# A minibinder for a Hymenobacter STAS/SEC14 domain-containing protein

The target was a STAS/SEC14 domain-containing protein from *Hymenobacter*, or possibly one domain of it.

Target sequence: MTPELPYISITFRADLTLLIVRWLRDVSQAELQQGYGQVLAIALEHQARHWLIDSRRRNQSDEAMVSWLAQEYLPGISARLQGQSVRLACLVAATWQPAAAGATPLAVLAKAPAQGSSHYHIQLFGDEGAAMQWLRDRE

Starting binder: SEESRRYLASLAEKLLKNPSKSLEETMEILYRAGRDVKKETGESGLVFYEIYKKPFSAYYEKIGDREKRELVENFLSFYFLL

This is the structural model for those sequences.
């Protein structure tokens, strides 16, 4: 039984072969990394290659969070899932703010491994139904 | 607003059609423009993601450079992600 974290809900829907991740509030860098660590652990348990990530209750981003996701977390997922392709549909709120000017990690993003070479694909959605449809589409 | 969306799309097309600046400089300009429009209008970051996809797609169809295409994809995905 995985310990429950108060800031993230992680549910595997076996009927949809879908990992549903819902961030329940804004989080610190430590909470982000701990939460996504649990997401990966559950994905490995179920061999989940299609992830819905609901970030609609988060209002902040910063350079360290984006850098960690792009450089450390996301490029390693497919290798942990036996090289299988992974799709992540990210739900963002209508009030979502881009990272502050001058704090944008452009040099960091330029150095991040390519999504295709790392065998993962991310798309952003405002509508959960559209996100679910994209995750159901055959590759 | 539709006027703000046309402004941002036109800016992206202008900067990418005849690139006198590096791709990184262009991305920085477009990031700041989107943020300024967001402050003024309250529009979603998802709007900027949708607006910029088409101009950038046209850009890298012209240049054929896979590494630049992947940089654009990373920028669009992570600039507005999480």
């Amino acid at each position: 039984m995985t310990p429950e974290l108060p800031y993230i809900s992680i549910t595997f829907r076996a009927d949809l072969t879908l990992l549903i991740v819902r961030w329940l509030r804004d989080v610190s860098q430590a909470e982000l990394q701990q939460g996504y660590g649990q997401v990966l652990a559950i994905a490995l348990e179920h061999q989940a290659r299609h992830w819905l990530i609901d970030s609609r209750r988060r209002n902040q981003s910063d350079e360290a969070m984006v850098s960690w996701l792009a450089q450390e977390y996301l490029p390693g997922i497919s290798a942990r899932l036996q090289g299988q392709s992974v799709r992540l549909a990210c739900l963002v709120a209508a009030t979502w703010q881009p990272a502050a000017a001058g704090a944008t990690p452009l040099a960091v993003l330029a150095k991040a491994p390519a999504q295709g070479s790392s065998h993962y694909h991310i798309q952003l959605f405002g509508d959960e139904g559209a996100a679910m449809q994209w995750l159901r589409d055959r590759e | 607003s539709e006027e703000s969306r046309r402004y941002l799309a036109s800016l992206a097309e202008k900067l990418l059609k005849n690139p006198s600046k590096s791709l990184e400089e262009t991305m920085e300009i477009l990031y700041r423009a989107g943020r300024d429009v967001k402050k003024e209008t309250g529009e979603s970051g998802l709007v900027f993601y949708e607006i910029y996809k088409k101009p950038f797609s046209a850009y890298y169809e012209k240049i054929g450079d896979r590494e630049k295409r992947e940089l654009v994809e990373n920028f669009l995905s992570f600039y507005f992600l999480l």

All structures and binding outcomes described here were computed, and none was tested by experiment.

## 1. Binder positions 43, 73 and 82

Carrying glutamine in place of Glu43, aspartate in place of Glu73 and phenylalanine in place of Leu82, the binder was predicted to bind about as well as the starting design, which remained the reference. Loop residue 43 lost a marginal contact with target Ala94, and residue 73 exchanged packing against target Gln115 for a backbone hydrogen bond to it. The terminal phenylalanine kept leucine's contact with target Leu69, reached Val66 and made a backbone hydrogen bond to Ser61. These additions brought no net advantage.

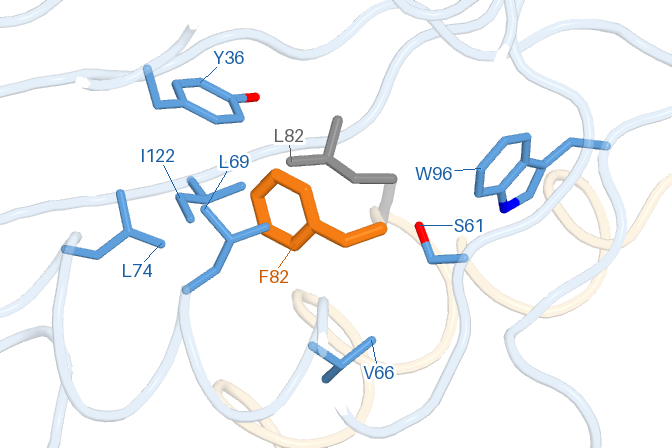
Phenylalanine (orange) in place of Leu82 (gray), with target residues in blue, including Ser61, Val66 and Leu69. Each close-up shows one of several predicted models, with close polar atoms joined by dashes; only those that persist from model to model count as bonds in the text.

## 2. Binder position 46

In the mutant with asparagine in place of Leu46, predicted recognition of the target was poorer than in the reference. Leu46, in helix 3, had rested against target Val92, Leu124 and Phe125, whereas the mutant could not be placed reliably. A polar amide was probably a poor partner for this hydrophobic patch.

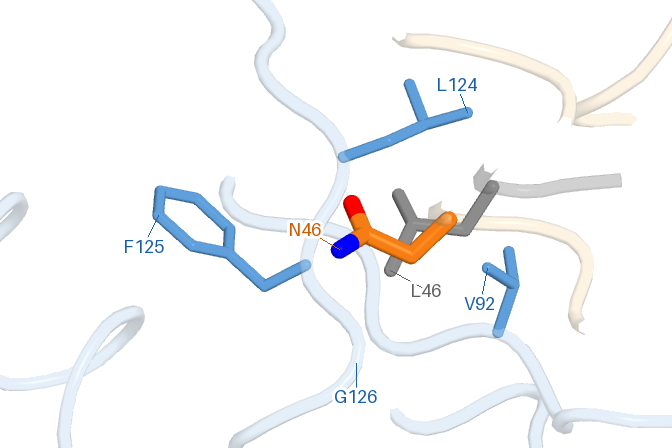
Asparagine in place of Leu46, overlaid on the reference pose beside target Val92, Leu124 and Phe125.

## 3. Binder position 74

When introduced into helix 4, threonine in place of Asn74 had essentially no effect on predicted binding, and it was not kept. A hydrogen bond to target Gln115 gave way to packing against Tyr120, while binder Ser77 and Leu82 gained contacts with target Ile122 and Ser61, respectively. The gains may have offset the loss.

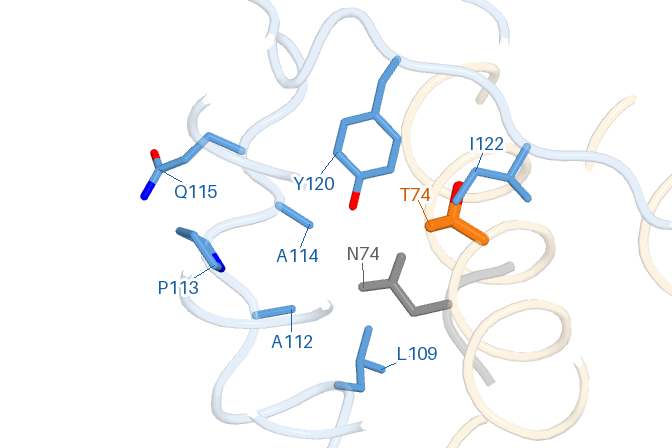
Threonine in place of Asn74, near target Gln115, Tyr120 and Ile122.

## 4. Binder positions 74 and 81

With methionine in place of Asn74 and lysine in place of Leu81, the binder formed a weaker predicted interaction than the reference. No dependable pose emerged. Methionine could not reproduce asparagine's hydrogen bond to target Gln115, and lysine brought a charge to the terminal loop where leucine had met target Cys90 and Leu124. Either edit could have been responsible.

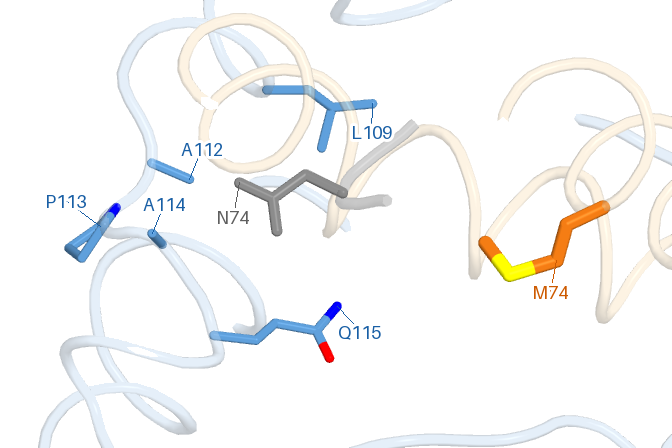
Methionine in place of Asn74, overlaid on the reference pose near target Leu109, Pro113 and Gln115.

## 5. Binder positions 31, 42 and 81

In the mutant with histidine in place of Tyr31, tyrosine in place of Gly42 and phenylalanine in place of Leu81, modelled recognition fell below that of the reference. Tyr31, in helix 2, had lain against target Pro98, Ala100 and Ala101 and hydrogen-bonded to the backbone of Ala99 and Ala101. The shorter histidine might not have spanned that distance. Loop residue Gly42, which had grazed target Ala94, may also have supplied needed flexibility. The mutant's pose was uncertain, and the three effects could not be separated.

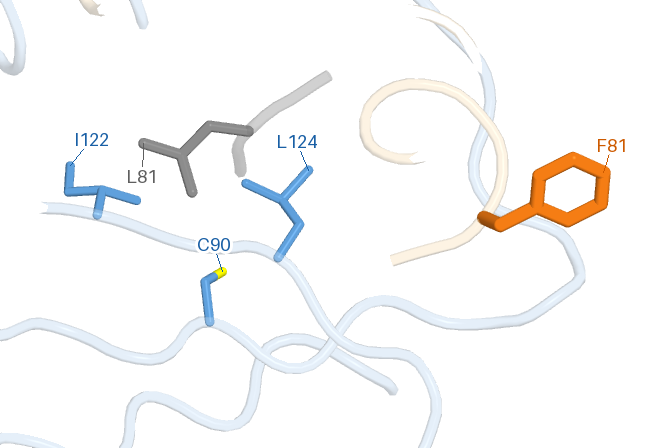
Phenylalanine in place of Leu81, overlaid on the reference pose with target Cys90, Ile122 and Leu124.

## 6. Binder positions 31 and 35

Introduced together, tryptophan in place of Tyr31 and phenylalanine in place of Arg35 impaired predicted binding. Both original residues had contacted target Ala101, and the mutant had no well-defined placement. Bulky rings may have crowded this target loop, or the hydrogen bonds of the tyrosine may have been missed.

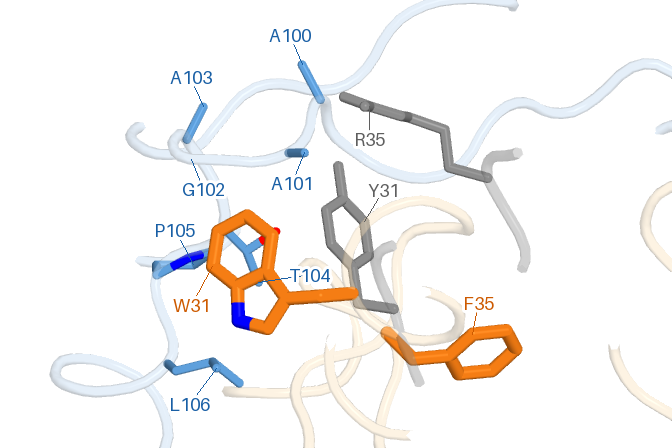
Tryptophan in place of Tyr31 and phenylalanine in place of Arg35, overlaid on the reference pose along target Ala100 to Leu106.

## 7. Binder position 80

Carrying valine in place of Phe80, the binder was expected to bind more weakly than the reference. Phe80 had only brushed target Trp96, Pro98 and Leu124, and the mutant's pose was unreliable, so contacts explained little. The small, β-branched valine may have supported the end of helix 4 less well.

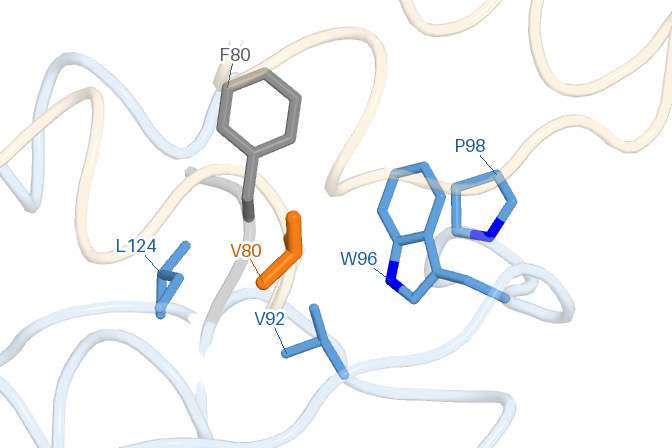
Valine in place of Phe80, with target Val92, Trp96, Pro98 and Leu124.

## 8. Binder positions 78 and 79

In the mutant with glutamate in place of Phe78 and phenylalanine in place of Tyr79, computed recognition was poorer than in the reference. Phe78, in helix 4, had sat among target Ala70, Leu74, Leu109, Tyr120 and Ile122, while Tyr79 had made only glancing contacts. No convincing complex was obtained. Burying a carboxylate in that nonpolar pocket seemed the likelier cause, although neither edit was tested alone.

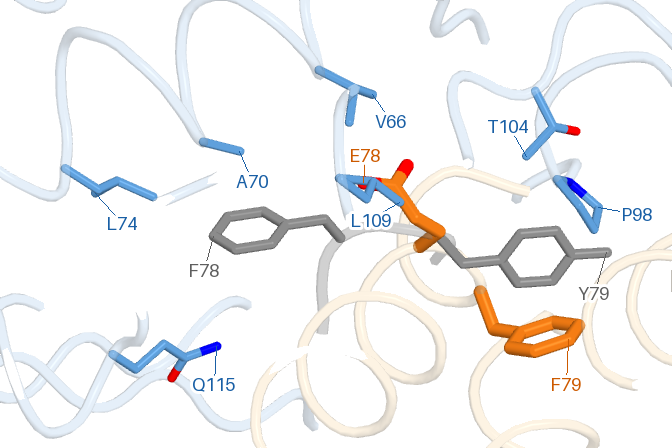
Glutamate in place of Phe78 and phenylalanine in place of Tyr79, overlaid on the reference pose near target Ala70, Leu74 and Leu109.

## 9. Binder positions 78, 79 and 80

In combination, alanine in place of Phe78, glutamate in place of Tyr79 and arginine in place of Phe80 weakened predicted binding. The binder's position on the target was again uncertain. Removing three consecutive rings presumably left the Phe78 pocket unfilled and put charges near target Trp96, Pro98 and Leu109.

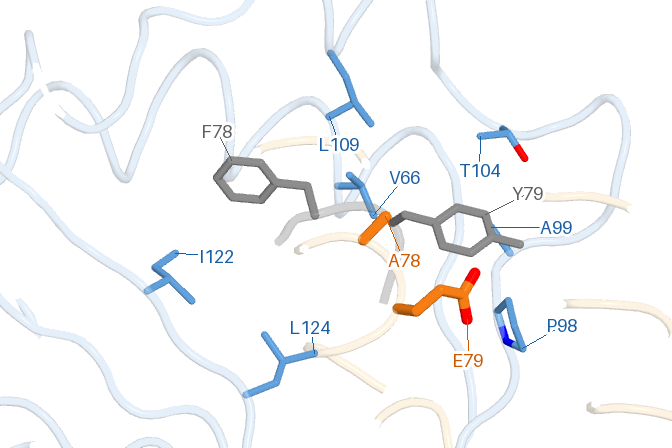
Alanine in place of Phe78 and glutamate in place of Tyr79, overlaid on the reference pose near target Pro98, Leu109 and Ile122.

## 10. Binder positions 38 and 81

With histidine in place of Lys38 and phenylalanine in place of Leu81, the binder formed a stronger predicted interaction and became the reference. His38, in helix 2, retained lysine's packing against target Gln97 and added a hydrogen bond to it. Phe81 kept target Cys90 and Leu124 and extended to Val92. Either edit might have helped, but phenylalanine was evidently tolerated here, which pointed to the other edits as the problem in mutant 5.

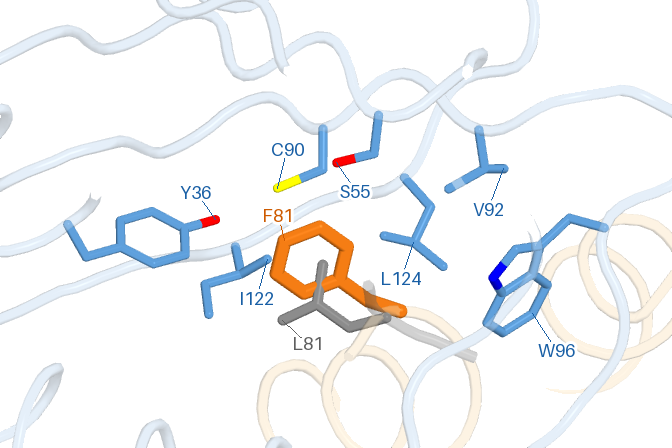
Phenylalanine in place of Leu81, with target Cys90, Val92 and Leu124.

## 11. Binder position 46

In the mutant with phenylalanine in place of Leu46, predicted recognition was poorer than in the reference. The ring kept leucine's partners and added target Gly126. Despite gains along helix 4, binder Tyr49 lost its hydrogen bond to the target Leu124 backbone, and binder Glu28 and Asn74 lost packing contacts. Together with mutant 2, this suggested a site sensitive to size as well as polarity.

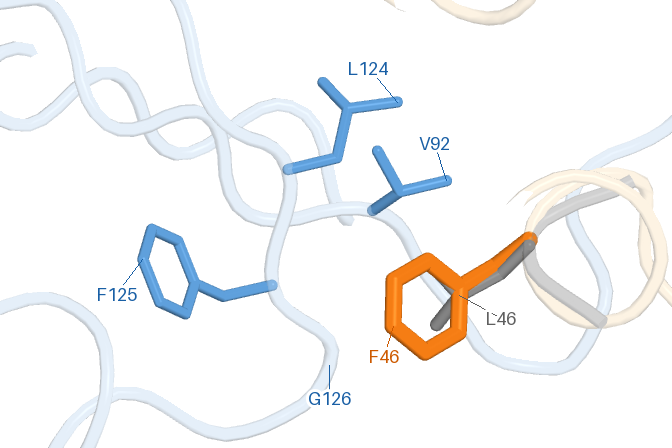
Phenylalanine in place of Leu46, beside target Val92, Leu124, Phe125 and Gly126.

## 12. Binder position 35

When introduced into helix 2, glutamate in place of Arg35 improved predicted binding and was carried forward. Arg35 had by then no stable target contact, and glutamate only skimmed target Pro98 and Ala99. Farther away, binder Glu70 and Leu71 gained contacts with target Ala114 and Ala110, and binder Asn74 left target Tyr120 to hydrogen-bond to the Pro113 backbone. Local contacts did not explain the gain, so the charge reversal may have acted indirectly.

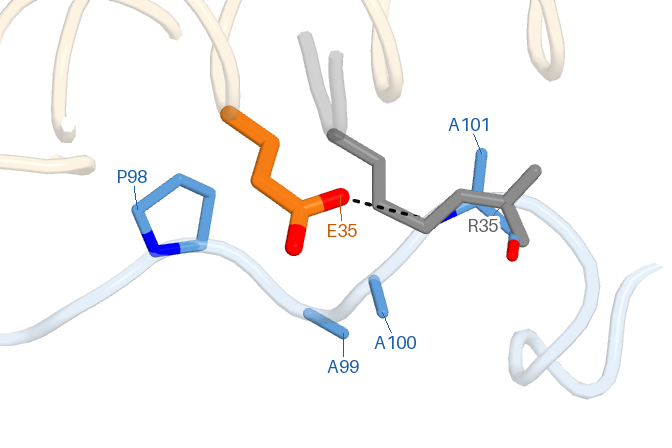
Glutamate in place of Arg35, near target Pro98 to Ala101.

## 13. Binder position 74

Carrying leucine in place of Asn74, the binder made a weaker modelled interaction than the reference. Leucine packed against target Leu109 and Tyr120 but gave up the Pro113 hydrogen bond, and nearby binder Glu70 and Phe75 lost contacts. Since threonine had been tolerated, this position appeared to prefer a small polar side chain.

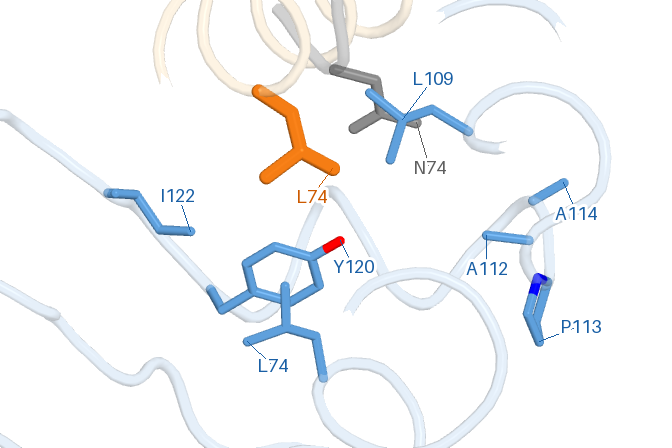
Leucine in place of Asn74, with target Leu109, Pro113 and Tyr120.

## 14. Binder positions 24, 49 and 80

In the mutant with histidine in place of Glu24, tryptophan in place of Tyr49 and proline in place of Phe80, predicted recognition was far poorer than in the reference. Glu24 had been peripheral, Tyr49 had contacted target Leu124, and Phe80 had packed against target Trp96 and Leu124. No trustworthy pose resulted. Proline, lacking both an aromatic ring and a backbone NH, may have disrupted helix 4, though the other edits could have contributed.

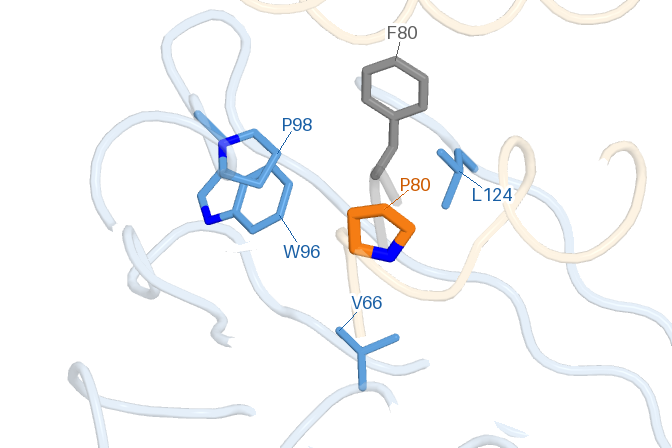
Proline in place of Phe80, near target Trp96, Pro98 and Leu124.

## 15. Binder position 82

Introduced at the C-terminus, glutamine in place of Leu82 greatly improved predicted binding, giving a new reference. The residue kept its backbone hydrogen bond to target Arg58, added one to target Tyr36, and packed against Arg58 and Trp96. Because these bonds used the main chain, the gain may have reflected better seating of this binder's tail rather than a strict need for an amide.

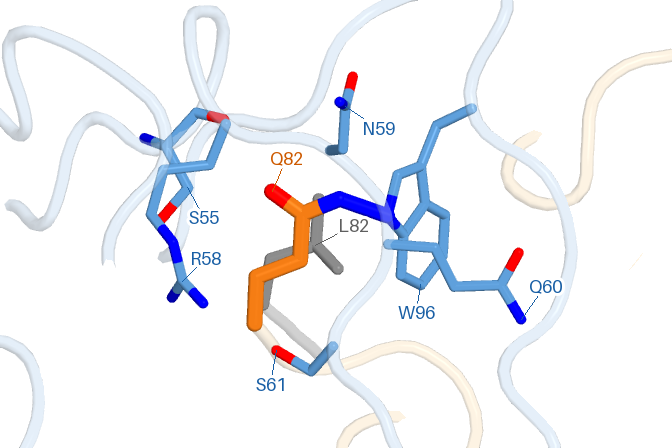
Glutamine in place of Leu82, with target Ser55, Arg58, Ser61 and Trp96.

## 16. Binder positions 75, 79 and 81

With methionine in place of Phe75, leucine in place of Tyr79 and leucine in place of Phe81, the binder formed a stronger predicted interaction than the reference and replaced it. Met75 kept target Leu109 and traded Leu106 and Ala110 for Ala112. Residue 79 moved from target Pro98 to Leu109, its backbone bonding to Gln60. The restored Leu81 kept target Cys90, lost Leu69 and Ile122, and formed a main-chain hydrogen bond with Ser61. Binder Glu24 and Met27 also gained contact with target Leu109, while binder His38 shifted from target Gln97 to Trp96. Collectively, the slimmer side chains may have allowed a closer fit.

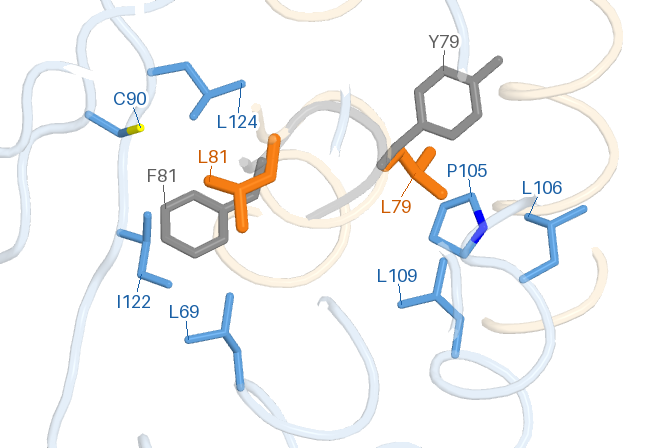
Leucine in place of both Phe81 and Tyr79, near target Cys90, Leu109 and Ile122.

## 17. Binder position 82

In the mutant with leucine in place of Gln82, predicted recognition about equalled that of the reference, which was retained. Glutamine had hydrogen-bonded to the backbone of target Ser55, Arg58 and Ala93. Leucine instead lay against target Glu63, Val66 and Pro105, with its backbone bonded to Gln60 and Trp96. The tail apparently had an alternative seat, suggesting that glutamine's earlier advantage depended on its neighbours.

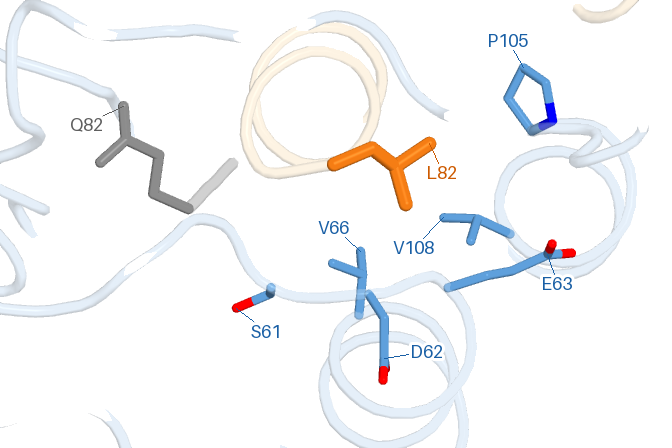
Leucine in place of Gln82, with the previous binder overlaid on the new pose near target Glu63, Val66 and Pro105.

## What the predictions favored

Mutant 16 was the best design overall, with predicted binding far better than that of the starting binder. It differed from the start by Glu35, His38, Met75, Leu79 and Gln82.

Final binder: SEESRRYLASLAEKLLKNPSKSLEETMEILYRAGEDVHKETGESGLVFYEIYKKPFSAYYEKIGDREKRELVENMLSFLFLQ

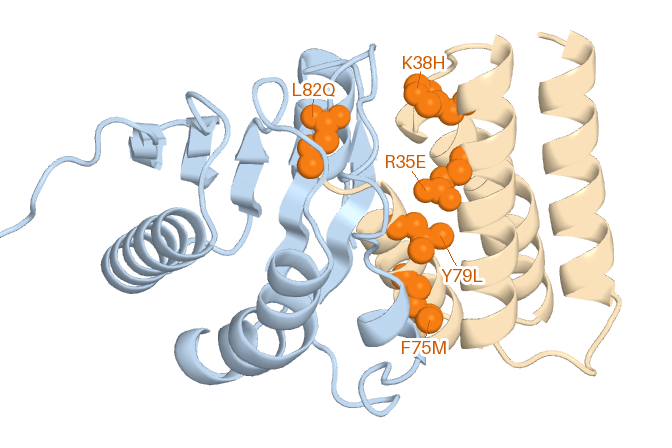
The final complex, with the target in pale blue, the binder in pale orange and side chains that differ from the start as orange spheres.

The predictions favored a hydrophobic centre of well-matched side chains. Binder Leu46 covered target Val92, Leu124 and Phe125, with binder Tyr49 alongside on the same target strand. The ring of Phe78 occupied a pocket formed by target Val66, Ala70, Leu74, Tyr120 and Ile122, while binder Tyr31, His38, Phe48 and Phe80 gathered around target Trp96. Flexible, nonaromatic hydrophobic residues were preferred as a set at binder positions 75, 79 and 81.

Around this centre, the models favored polar groups that could reach the target's backbone: binder Asn74 and Ser77 along the strand bearing Ile122, and Gln82 among the loops, although leucine ultimately served about as well there. Glutamate was preferred to arginine at position 35. The edits to avoid, on these predictions, were a polar or bulky residue at 46, leucine at 74 and loss of the ring at 80. On the less certain evidence of combined edits, so were replacement of Tyr31 and charges at positions 78 to 81.